The target was the DprA winged helix domain-containing protein from unclassified Nitrospira.

Target sequence, possibly a single domain of the protein: MREHKPITGQILESLQGSSECEFETLVTRLPQFTWLELNAEVSRLSRLGEITITRGVGTYTIKSTAVPH

Starting antibody Fv, with residues numbered sequentially along each chain: VH: EVQLVQSGAEVKKPGSSVKVSCKASGGIFNDYALSWVRQAPGQGLEWMGGILPLVQTANYAQKFQGRVTITADESTSTAYMELSSLRSEDTAVYYCARYGSDDDSQASWGQGTLVTVSS VL: NFMLTQPHSVSESPGKTVTISCTRSSGSIGLYAVYWYQQRPGSAPTTVIYRDSNRPSGVPDRFSGSIDSSSNSASLTISGLKTEDEADYYCQSDDPKKLTVVFGGGTKLTVL

Modelled complex:
Amino acid sequence: MREHKPITGQILESLQGSSECEFETLVTRLPQFTWLELNAEVSRLSRLGEITITRGVGTYTIKSTAVPH
Amino acid sequence: EVQLVQSGAEVKKPGSSVKVSCKASGGIFNDYALSWVRQAPGQGLEWMGGILPLVQTANYAQKFQGRVTITADESTSTAYMELSSLRSEDTAVYYCARYGSDDDSQASWGQGTLVTVSS
Amino acid sequence: NFMLTQPHSVSESPGKTVTISCTRSSGSIGLYAVYWYQQRPGSAPTTVIYRDSNRPSGVPDRFSGSIDSSSNSASLTISGLKTEDEADYYCQSDDPKKLTVVFGGGTKLTVL
């Protein structure tokens, strides 16, 4: 059985270091979630201003807007 | 909870197209991914494709590439699936499904739309 | 690129336990989330297990999901079978590189 953490926290941790990543890259980093679940949470975080989405051809890229901790 | 209401049944001739709608209520439309799944009579579930409404990017199963178009309209909270060049083997119930991210959420499914292709 | 193979049918008596398998043809089953759906005749599917082993609200705890890495399969186990459990059951997993979704062929559960 895989160990789980909240999807939000895992997405934000994956984006630490301000690196921009393609959505497909995020999906391969977090295979414990379906890409449909990951896309839903990325969309929500973008609406809340936690991440920034840049639309590309056939995909999009993601970066953390600001991550104080 | 989220409700998905689909358009009514359709009867189509071979070679034509069909466009099925899926209206969502509850939640924020762009916070969800949507997919379309069909089921031929007596057969299993077959994923056709999905859309990410926020970025309007659609992905399709290879079998349907070139024949299916999936779109979403945030202003009406409605997703659409259009299947072209219909054949008799496209006779099926077409479902939309919507996926959330975190809240012990199950996929929400529409009631299904029967599309019959006959000559 | 991959298939999910399920038995075509299974049957068992009320009160007993049944297990439905879902075997992935390539790639490790344990790396990608597995969903299980129940579909009664004439109805849309409903989720009974998400992300391998979690139950949505309202799903009885007699439904459980598990992963077996050695056989590269997922399993849905239903204990204390009731006649209302008679349905078709589908597993689902994704292909994250192609951003596609695959369903198993489905299993008809008969409760005798």
């Amino acid at each position: 059985m895989r160990e789980h953490k909240p999807i939000t926290g895992q997405i934000l941790e994956s984006l630490q270091g301000s690196s921009e990543c393609e959505f497909e890259t995020l999906v391969t980093r977090l295979p414990q979630f379906t890409w449909l679940e990951l896309n839903a949470e990325v969309s929500r975080l973008s609406r809340l201003g936690e991440i920034t989405i840049t639309r590309g051809v056939g995909t999009y890229t993601i970066k953390s807007t600001a991550v104080p901790h | 909870e989220v409700q998905l209401v689909q358009s009514g049944a359709e009867v189509k001739k071979p070679g034509s197209s069909v466009k099925v709608s899926c209206k969502a209520s509850g939640g924020i439309f762009n916070d969800y991914a949507l997919s379309w799944v069909r089921q031929a009579p007596g057969q299993g579930l077959e994923w056709m494709g999905g859309i990410l409404p926020l970025v309007q990017t659609a992905n399709y199963a290879q079998k349907f590439q070139g024949r299916v178009t999936i779109t979403a309209d945030e202003s009406t909270s409605t997703a659409y699936m259009e299947l072209s060049s219909l054949r008799s083997e496209d006779t099926a119930v077409y479902y939309c499904a919507r996926y959330g991210s975190d809240d012990d959420s199950q996929a929400s499914w529409g009631q299904g739309t029967l599309v019959t292709v006959s000559s | 690129n991959f298939m999910l193979t399920q038995p075509h049918s299974v049957s068992e008596s009320p009160g007993k336990t049944v297990t439905i398998s879902c075997t992935r043809s390539s790639g490790s089953i344990g790396l990608y989330a597995v969903y299980w759906y129940q579909q009664r005749p004439g109805s849309a599917p409903t989720t009974v297990i998400y992300r391998d082993s979690n139950r949505p609200s309202g799903v009885p705890d007699r439904f459980s999901g598990s992963i077996d890495s050695s056989s590269n399969s997922a399993s849905l186990t239903i204990s204390g079978l009731k006649t209302e459990d008679e349905a078709d059951y589908y597993c689902q997993s994704d292909d994250p590189k192609k951003l596609t979704v695959v369903f198993g062929g489905g299993t008809k559960l008969t409760v005798l």

All structures and binding effects described here were predicted, and none were measured.

## Round 1: CDR-H2 and CDR-H3

Heavy-chain Gln56Asp and Ser101Trp, made together on the starting design, left the modelled interface about the same. One added a negative charge and the other a large aromatic ring. The antibody had no reliable placement on the target before or after, so no contacts could be compared. The starting design remained the template, the best design so far and the basis for the next mutation.

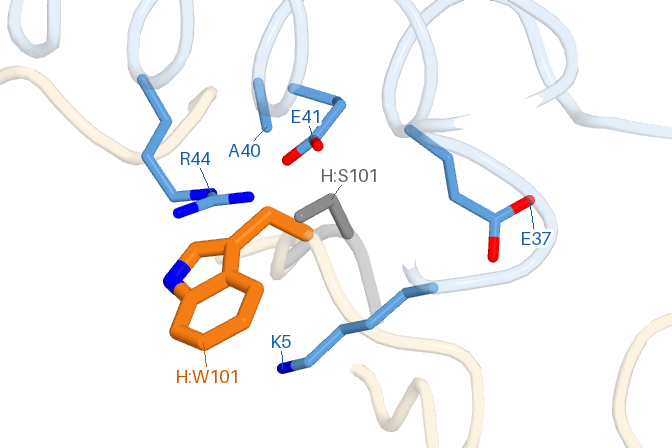
Heavy-chain Ser101Trp near target Lys5, Glu37, Ala40, Glu41 and Arg44, with the old side chain gray, the new one orange and target residues blue. In every panel, a dashed line is a polar contact in that particular model; a bond that most other predictions lack is treated as absent in the text.

## Round 2: CDR-L3

Light-chain Pro96Glu made no appreciable difference to the modelled interface. A rigid proline became a flexible, acidic residue, but the glutamate found no consistent partner on the target, which may explain the lack of benefit. It was not kept.

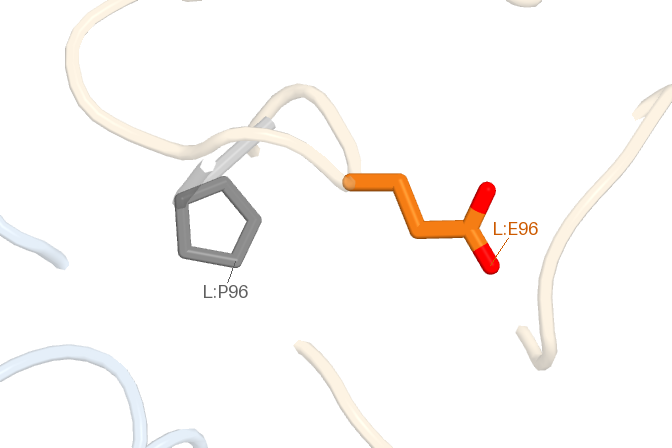
Light-chain Pro96Glu, with the old binder laid onto the new pose and no target residue close enough to draw.

## Round 3: CDR-H3

With heavy-chain Gly100Phe, the modelled interface was essentially unchanged. Replacing glycine restricts the backbone, and phenylalanine offers a broad nonpolar surface, yet the antibody's position stayed uncertain. The template kept its glycine.

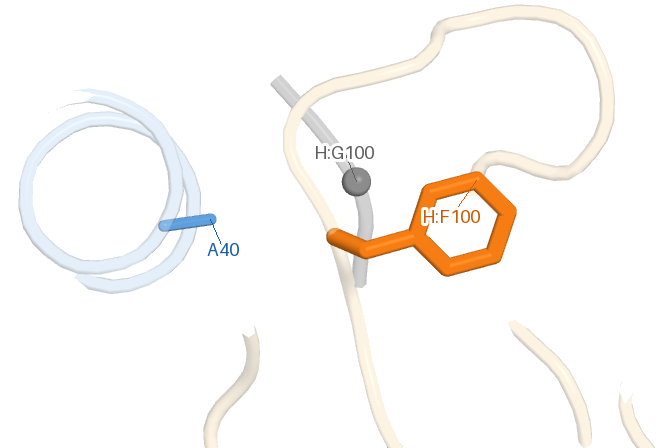
Heavy-chain Gly100Phe beside target Ala40.

## Round 4: CDR-H2

Heavy-chain Gln56Trp left the modelled interface level with the template's. The new ring only grazed target Arg55. Tryptophan can stack favorably against arginine, but such a marginal contact probably offered little, and the mutation was dropped.

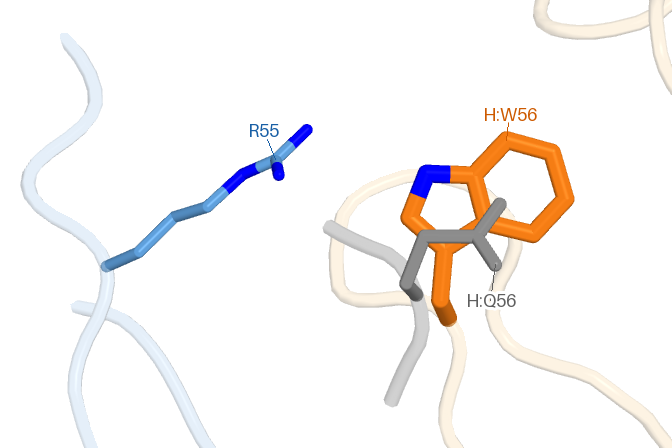
Heavy-chain Gln56Trp beside target Arg55.

## Round 5: CDR-L1 and CDR-L2

Light-chain Gly30Leu and Asp52Tyr came as a pair, and the modelled interface neither improved nor deteriorated. They added nonpolar surface and removed a negative charge without producing a well-defined complex. Neither was carried forward.

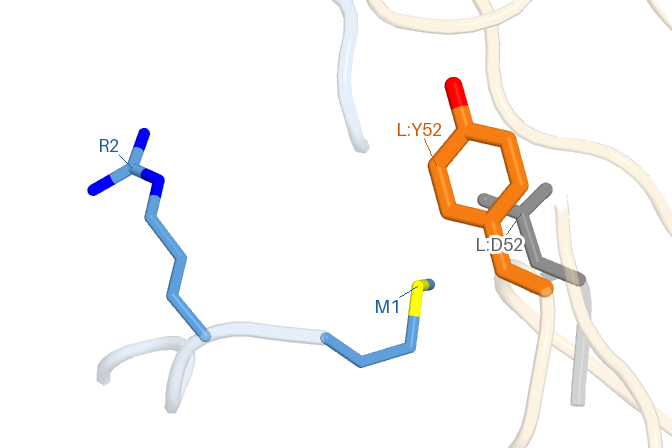
Light-chain Asp52Tyr with target Met1 and Arg2.

## Round 6: CDR-H3

After heavy-chain Ser101Arg, the modelled interface stayed much as it was. Arginine is long and can pair with acidic residues, but the docking remained too uncertain to assign it a partner. Serine stayed in the template.

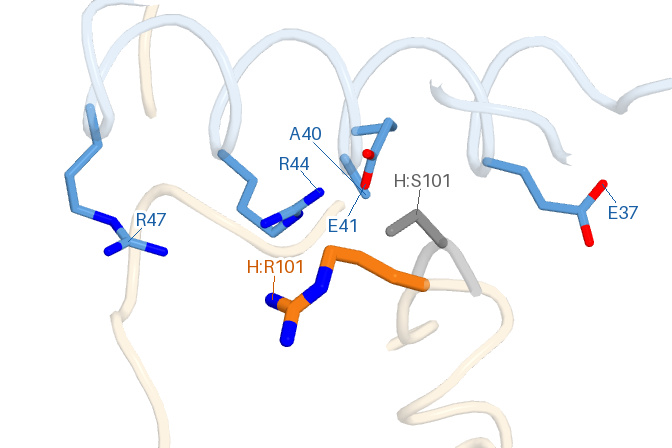
Heavy-chain Ser101Arg with target Glu37, Ala40, Glu41, Arg44 and Arg47.

## Round 7: CDR-H3

Heavy-chain Gly100Trp had no clear effect on the modelled interface. Like phenylalanine at this position, the larger ring left the binding mode unresolved, suggesting that aromatic bulk here was not enough to anchor the antibody. The template was unchanged.

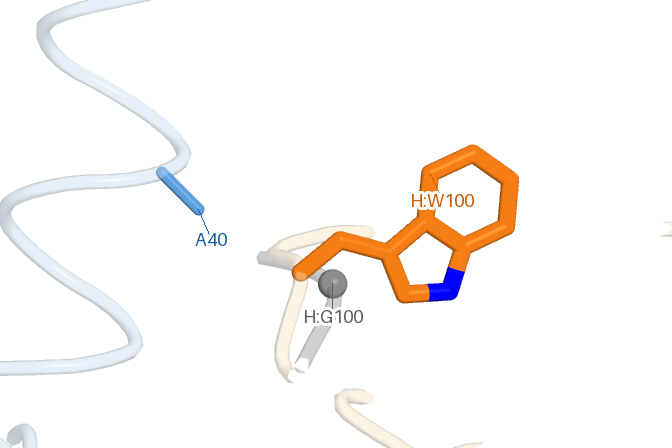
Heavy-chain Gly100Trp beside target Ala40.

## Round 8: CDR-H1 and CDR-L1

When heavy-chain Asp31Trp was combined with light-chain Leu31Phe, the modelled interface deteriorated. Both introduced aromatic rings, and the first also removed a charge. Neither template nor variant had a dependable placement, so contacts could not explain the decline. The pair was discarded.

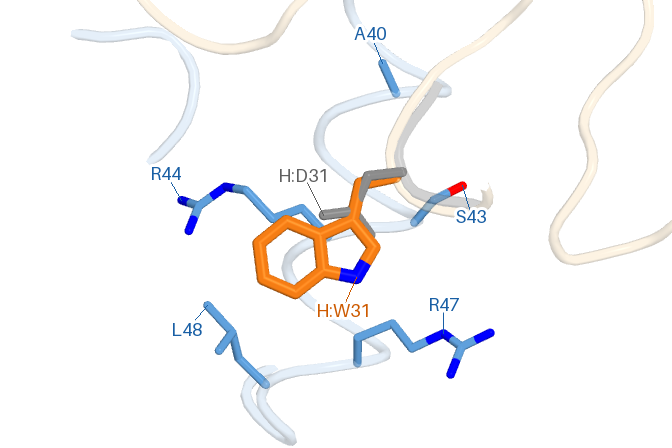
Heavy-chain Asp31Trp with target Ala40, Ser43, Arg44, Arg47 and Leu48.

## Round 9: CDR-H1 and CDR-L1

Heavy-chain Ala33Tyr was combined with light-chain Tyr32Ile, and the modelled interface improved greatly. The antibody now took a defined position, with heavy-chain Tyr33 resting against Trp35, Leu36 and Asn39 on a target helix. A tyrosine ring can cover aromatic and aliphatic surface that alanine's methyl group cannot reach, so it plausibly suited this largely nonpolar patch.

Light-chain Ile32 made no persistent contact with the target. Removing the old tyrosine could nevertheless have relieved an obstruction, and since neither mutation was tried alone, the gain belonged to the pair. Both entered the template.

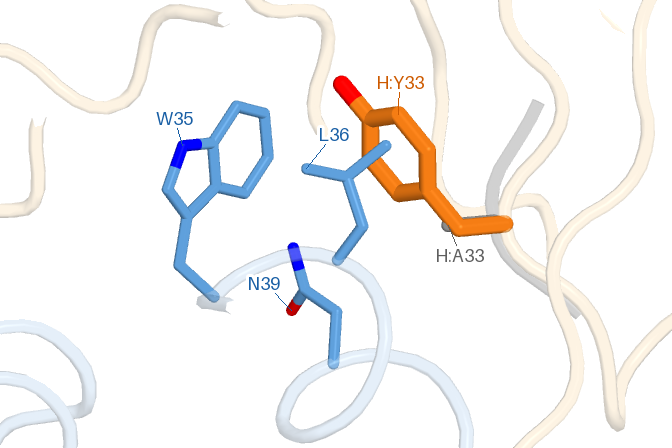
Heavy-chain Ala33Tyr with target Trp35, Leu36 and Asn39.

## Round 10: CDR-H1 and CDR-H3

Heavy-chain Asp31Tyr and Gly100His together made the modelled interface deteriorate sharply. In the template, heavy-chain Asp31 lay against target Arg44 and formed a salt bridge with target Arg47, while heavy-chain Gly100 just brushed target Glu37 and Ala40. The variant no longer had a reliable placement.

Tyrosine could not supply the negative charge that complemented the arginines, and histidine may have crowded the helix or altered the loop's shape. Either or both could have been responsible, and neither was kept.

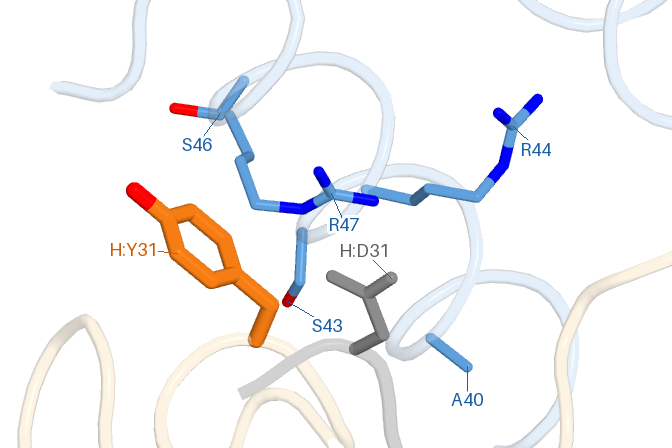
Heavy-chain Asp31Tyr with target Ala40, Ser43, Arg44, Ser46 and Arg47.

## Round 11: CDR-H3

With heavy-chain Ser101Asn, the modelled interface deteriorated severely. The serine had nestled against target Ala40 and Glu41, hydrogen-bonded to Glu41, and used its backbone for a hydrogen bond to target Lys5. Asparagine retained only the packing against Glu41.

Although also polar, asparagine is larger, and it probably could not reproduce that close geometry. Tryptophan and arginine had shown no such penalty here, but they were tried on a template with no settled interface to lose. Serine was retained.

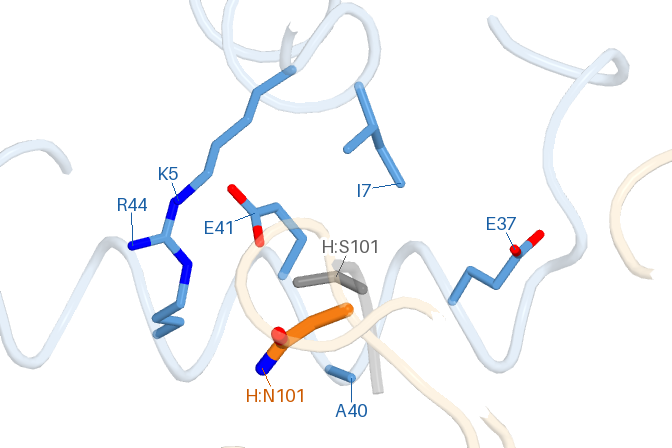
Heavy-chain Ser101Asn with target Lys5, Ile7, Glu37, Ala40, Glu41 and Arg44.

## Round 12: CDR-L1

Light-chain Ile32Val left the modelled interface about where it was. Isoleucine had lacked a lasting target contact, and the slightly smaller valine only skimmed target Pro31. The position appeared too peripheral to distinguish these similar branched side chains, and isoleucine stayed.

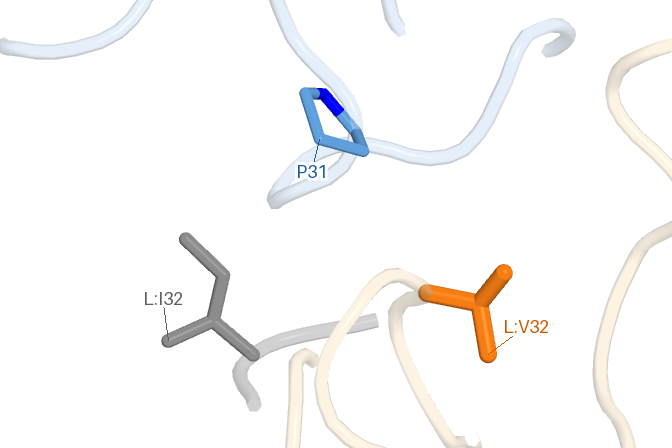
Light-chain Ile32Val near target Pro31, with the old binder laid onto the new pose.

## Round 13: CDR-H2

Following heavy-chain Leu54Ile, the modelled interface held steady. Leucine had leaned on target Ser43; isoleucine kept that contact and also reached target Ile53. The two isomers are alike in size and hydrophobicity, and the added contact brought no evident advantage. The template kept leucine.

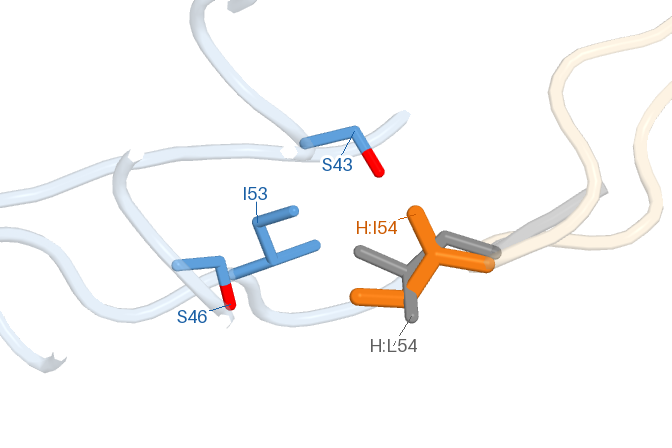
Heavy-chain Leu54Ile with target Ser43, Ser46 and Ile53.

## Round 14: CDR-H3

Heavy-chain Tyr99Lys improved the modelled interface. The tyrosine had contacted target Leu36, whereas the lysine lay along target Glu37. Meanwhile, light-chain Tyr35 lost its packing against that glutamate.

A positive side chain beside an acidic residue may have outweighed the lost packing, although no salt bridge appeared between them at this stage. The lysine joined the template.

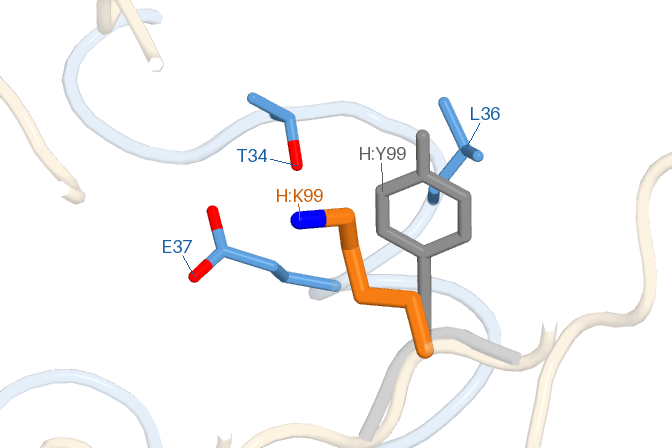
Heavy-chain Tyr99Lys with target Thr34, Leu36 and Glu37.

## Round 15: CDR-H2 and CDR-L3

Heavy-chain Leu52Asn and light-chain Pro96Val were made together, and the modelled interface improved. Heavy-chain Leu52 had touched target Asn39, Ser43 and Tyr60. Asparagine stayed against Asn39 and formed hydrogen bonds to both Asn39 and Ser43, so its amide seemed a better match for this polar stretch of helix. Light-chain Pro96 had been in only glancing contact with target Val27 and Trp35, while valine settled against Val27, a natural nonpolar pairing.

Other contacts shifted too. Heavy-chain Lys99 gained a salt bridge with target Glu37, and the backbones of light-chain Ala33 and target Pro31 became hydrogen-bonded. Heavy-chain Asn30 lost its backbone hydrogen bond to target Ser43, and light-chain Val101 came away from target Leu36. The benefit could not be assigned to either mutation alone, and both were carried forward.

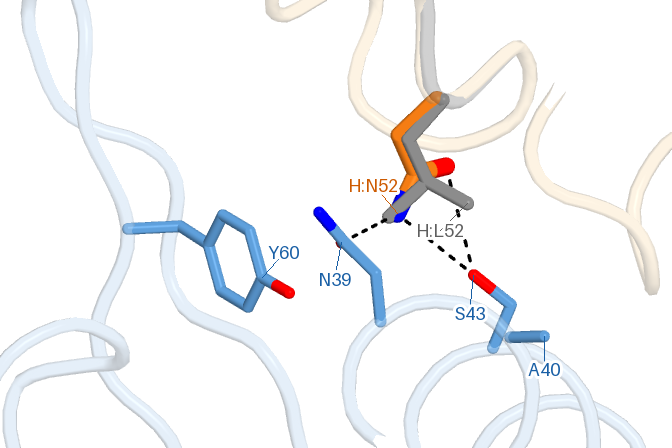
Heavy-chain Leu52Asn with target Asn39, Ala40, Ser43 and Tyr60.

## Round 16: CDR-H2 and CDR-L3

Pairing heavy-chain Asn52Ser with light-chain Asp94Ser caused a large deterioration in the modelled interface. In the template, heavy-chain Asn52 hydrogen-bonded to target Asn39 and Ser43. Light-chain Asp94 sat against target Thr34 and Trp35 and hydrogen-bonded to the backbone of Trp35. With the serines, the antibody's placement became uncertain.

Serine may have been too short to reach the same partners. Aspartate also suits the exposed backbone NH groups at the start of a helix, where target Trp35 lay. The effects of the two mutations were not separated, and both were rejected.

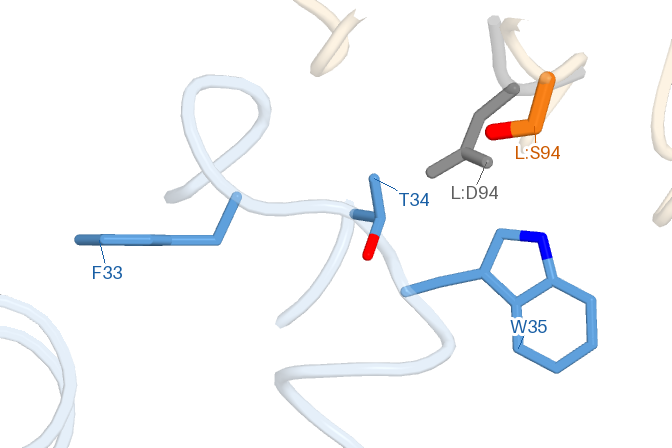
Light-chain Asp94Ser with target Phe33, Thr34 and Trp35, the variant laid onto the earlier design's pose.

## The resulting design

The best design overall was the template from round 15. It carried heavy-chain Ala33Tyr, Leu52Asn and Tyr99Lys, with light-chain Tyr32Ile and Pro96Val. Its modelled interface was greatly improved over the start and was predicted with confidence.

Final sequence: VH: EVQLVQSGAEVKKPGSSVKVSCKASGGIFNDYYLSWVRQAPGQGLEWMGGINPLVQTANYAQKFQGRVTITADESTSTAYMELSSLRSEDTAVYYCARKGSDDDSQASWGQGTLVTVSS VL: NFMLTQPHSVSESPGKTVTISCTRSSGSIGLIAVYWYQQRPGSAPTTVIYRDSNRPSGVPDRFSGSIDSSSNSASLTISGLKTEDEADYYCQSDDVKKLTVVFGGGTKLTVL

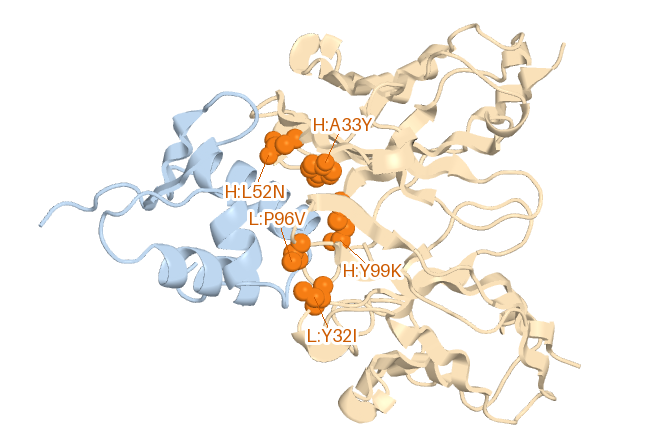
The whole final complex, with the target pale blue, the binder pale orange and side chains that differ from the start shown as orange spheres.

## What the predictions favored

The predictions favored a binder that followed the changing chemistry of the target helix from Trp35 to Arg47. At the nonpolar end, they favored aromatic and aliphatic side chains. Heavy-chain Tyr33 covered target Trp35 and Leu36, with heavy-chain Trp47 and light-chain Leu99 and Val101 also surrounding that tryptophan. Light-chain Val96 met nearby target Val27.

Around the charged residues, the favored design supplied opposite charges. Heavy-chain Lys99 and light-chain Arg51 paired with target Glu37, and heavy-chain Asp31 with target Arg47. Hydrogen bonding appeared to call for polar side chains of particular lengths: a small serine at heavy-chain 101 for target Glu41, an amide at heavy-chain 52 for target Asn39 and Ser43, and an aspartate at light-chain 94 for the backbone of target Trp35. Of these preferences, only heavy-chain Lys99 and Ser101 were supported by single mutations; the rest came from paired mutations or contacts alone.

The predictions argued against exchanging heavy-chain Ser101 for asparagine, shortening heavy-chain Asn52 and light-chain Asp94 together, or making heavy-chain Asp31 aromatic, which fared poorly in both pairs that included it. Bulk at heavy-chain 56, 100 or 101 brought no gain. Overall, they favored nonpolar cover around target Trp35, complementary charges at target Glu37 and Arg47, and closely fitted hydrogen-bonding groups between them.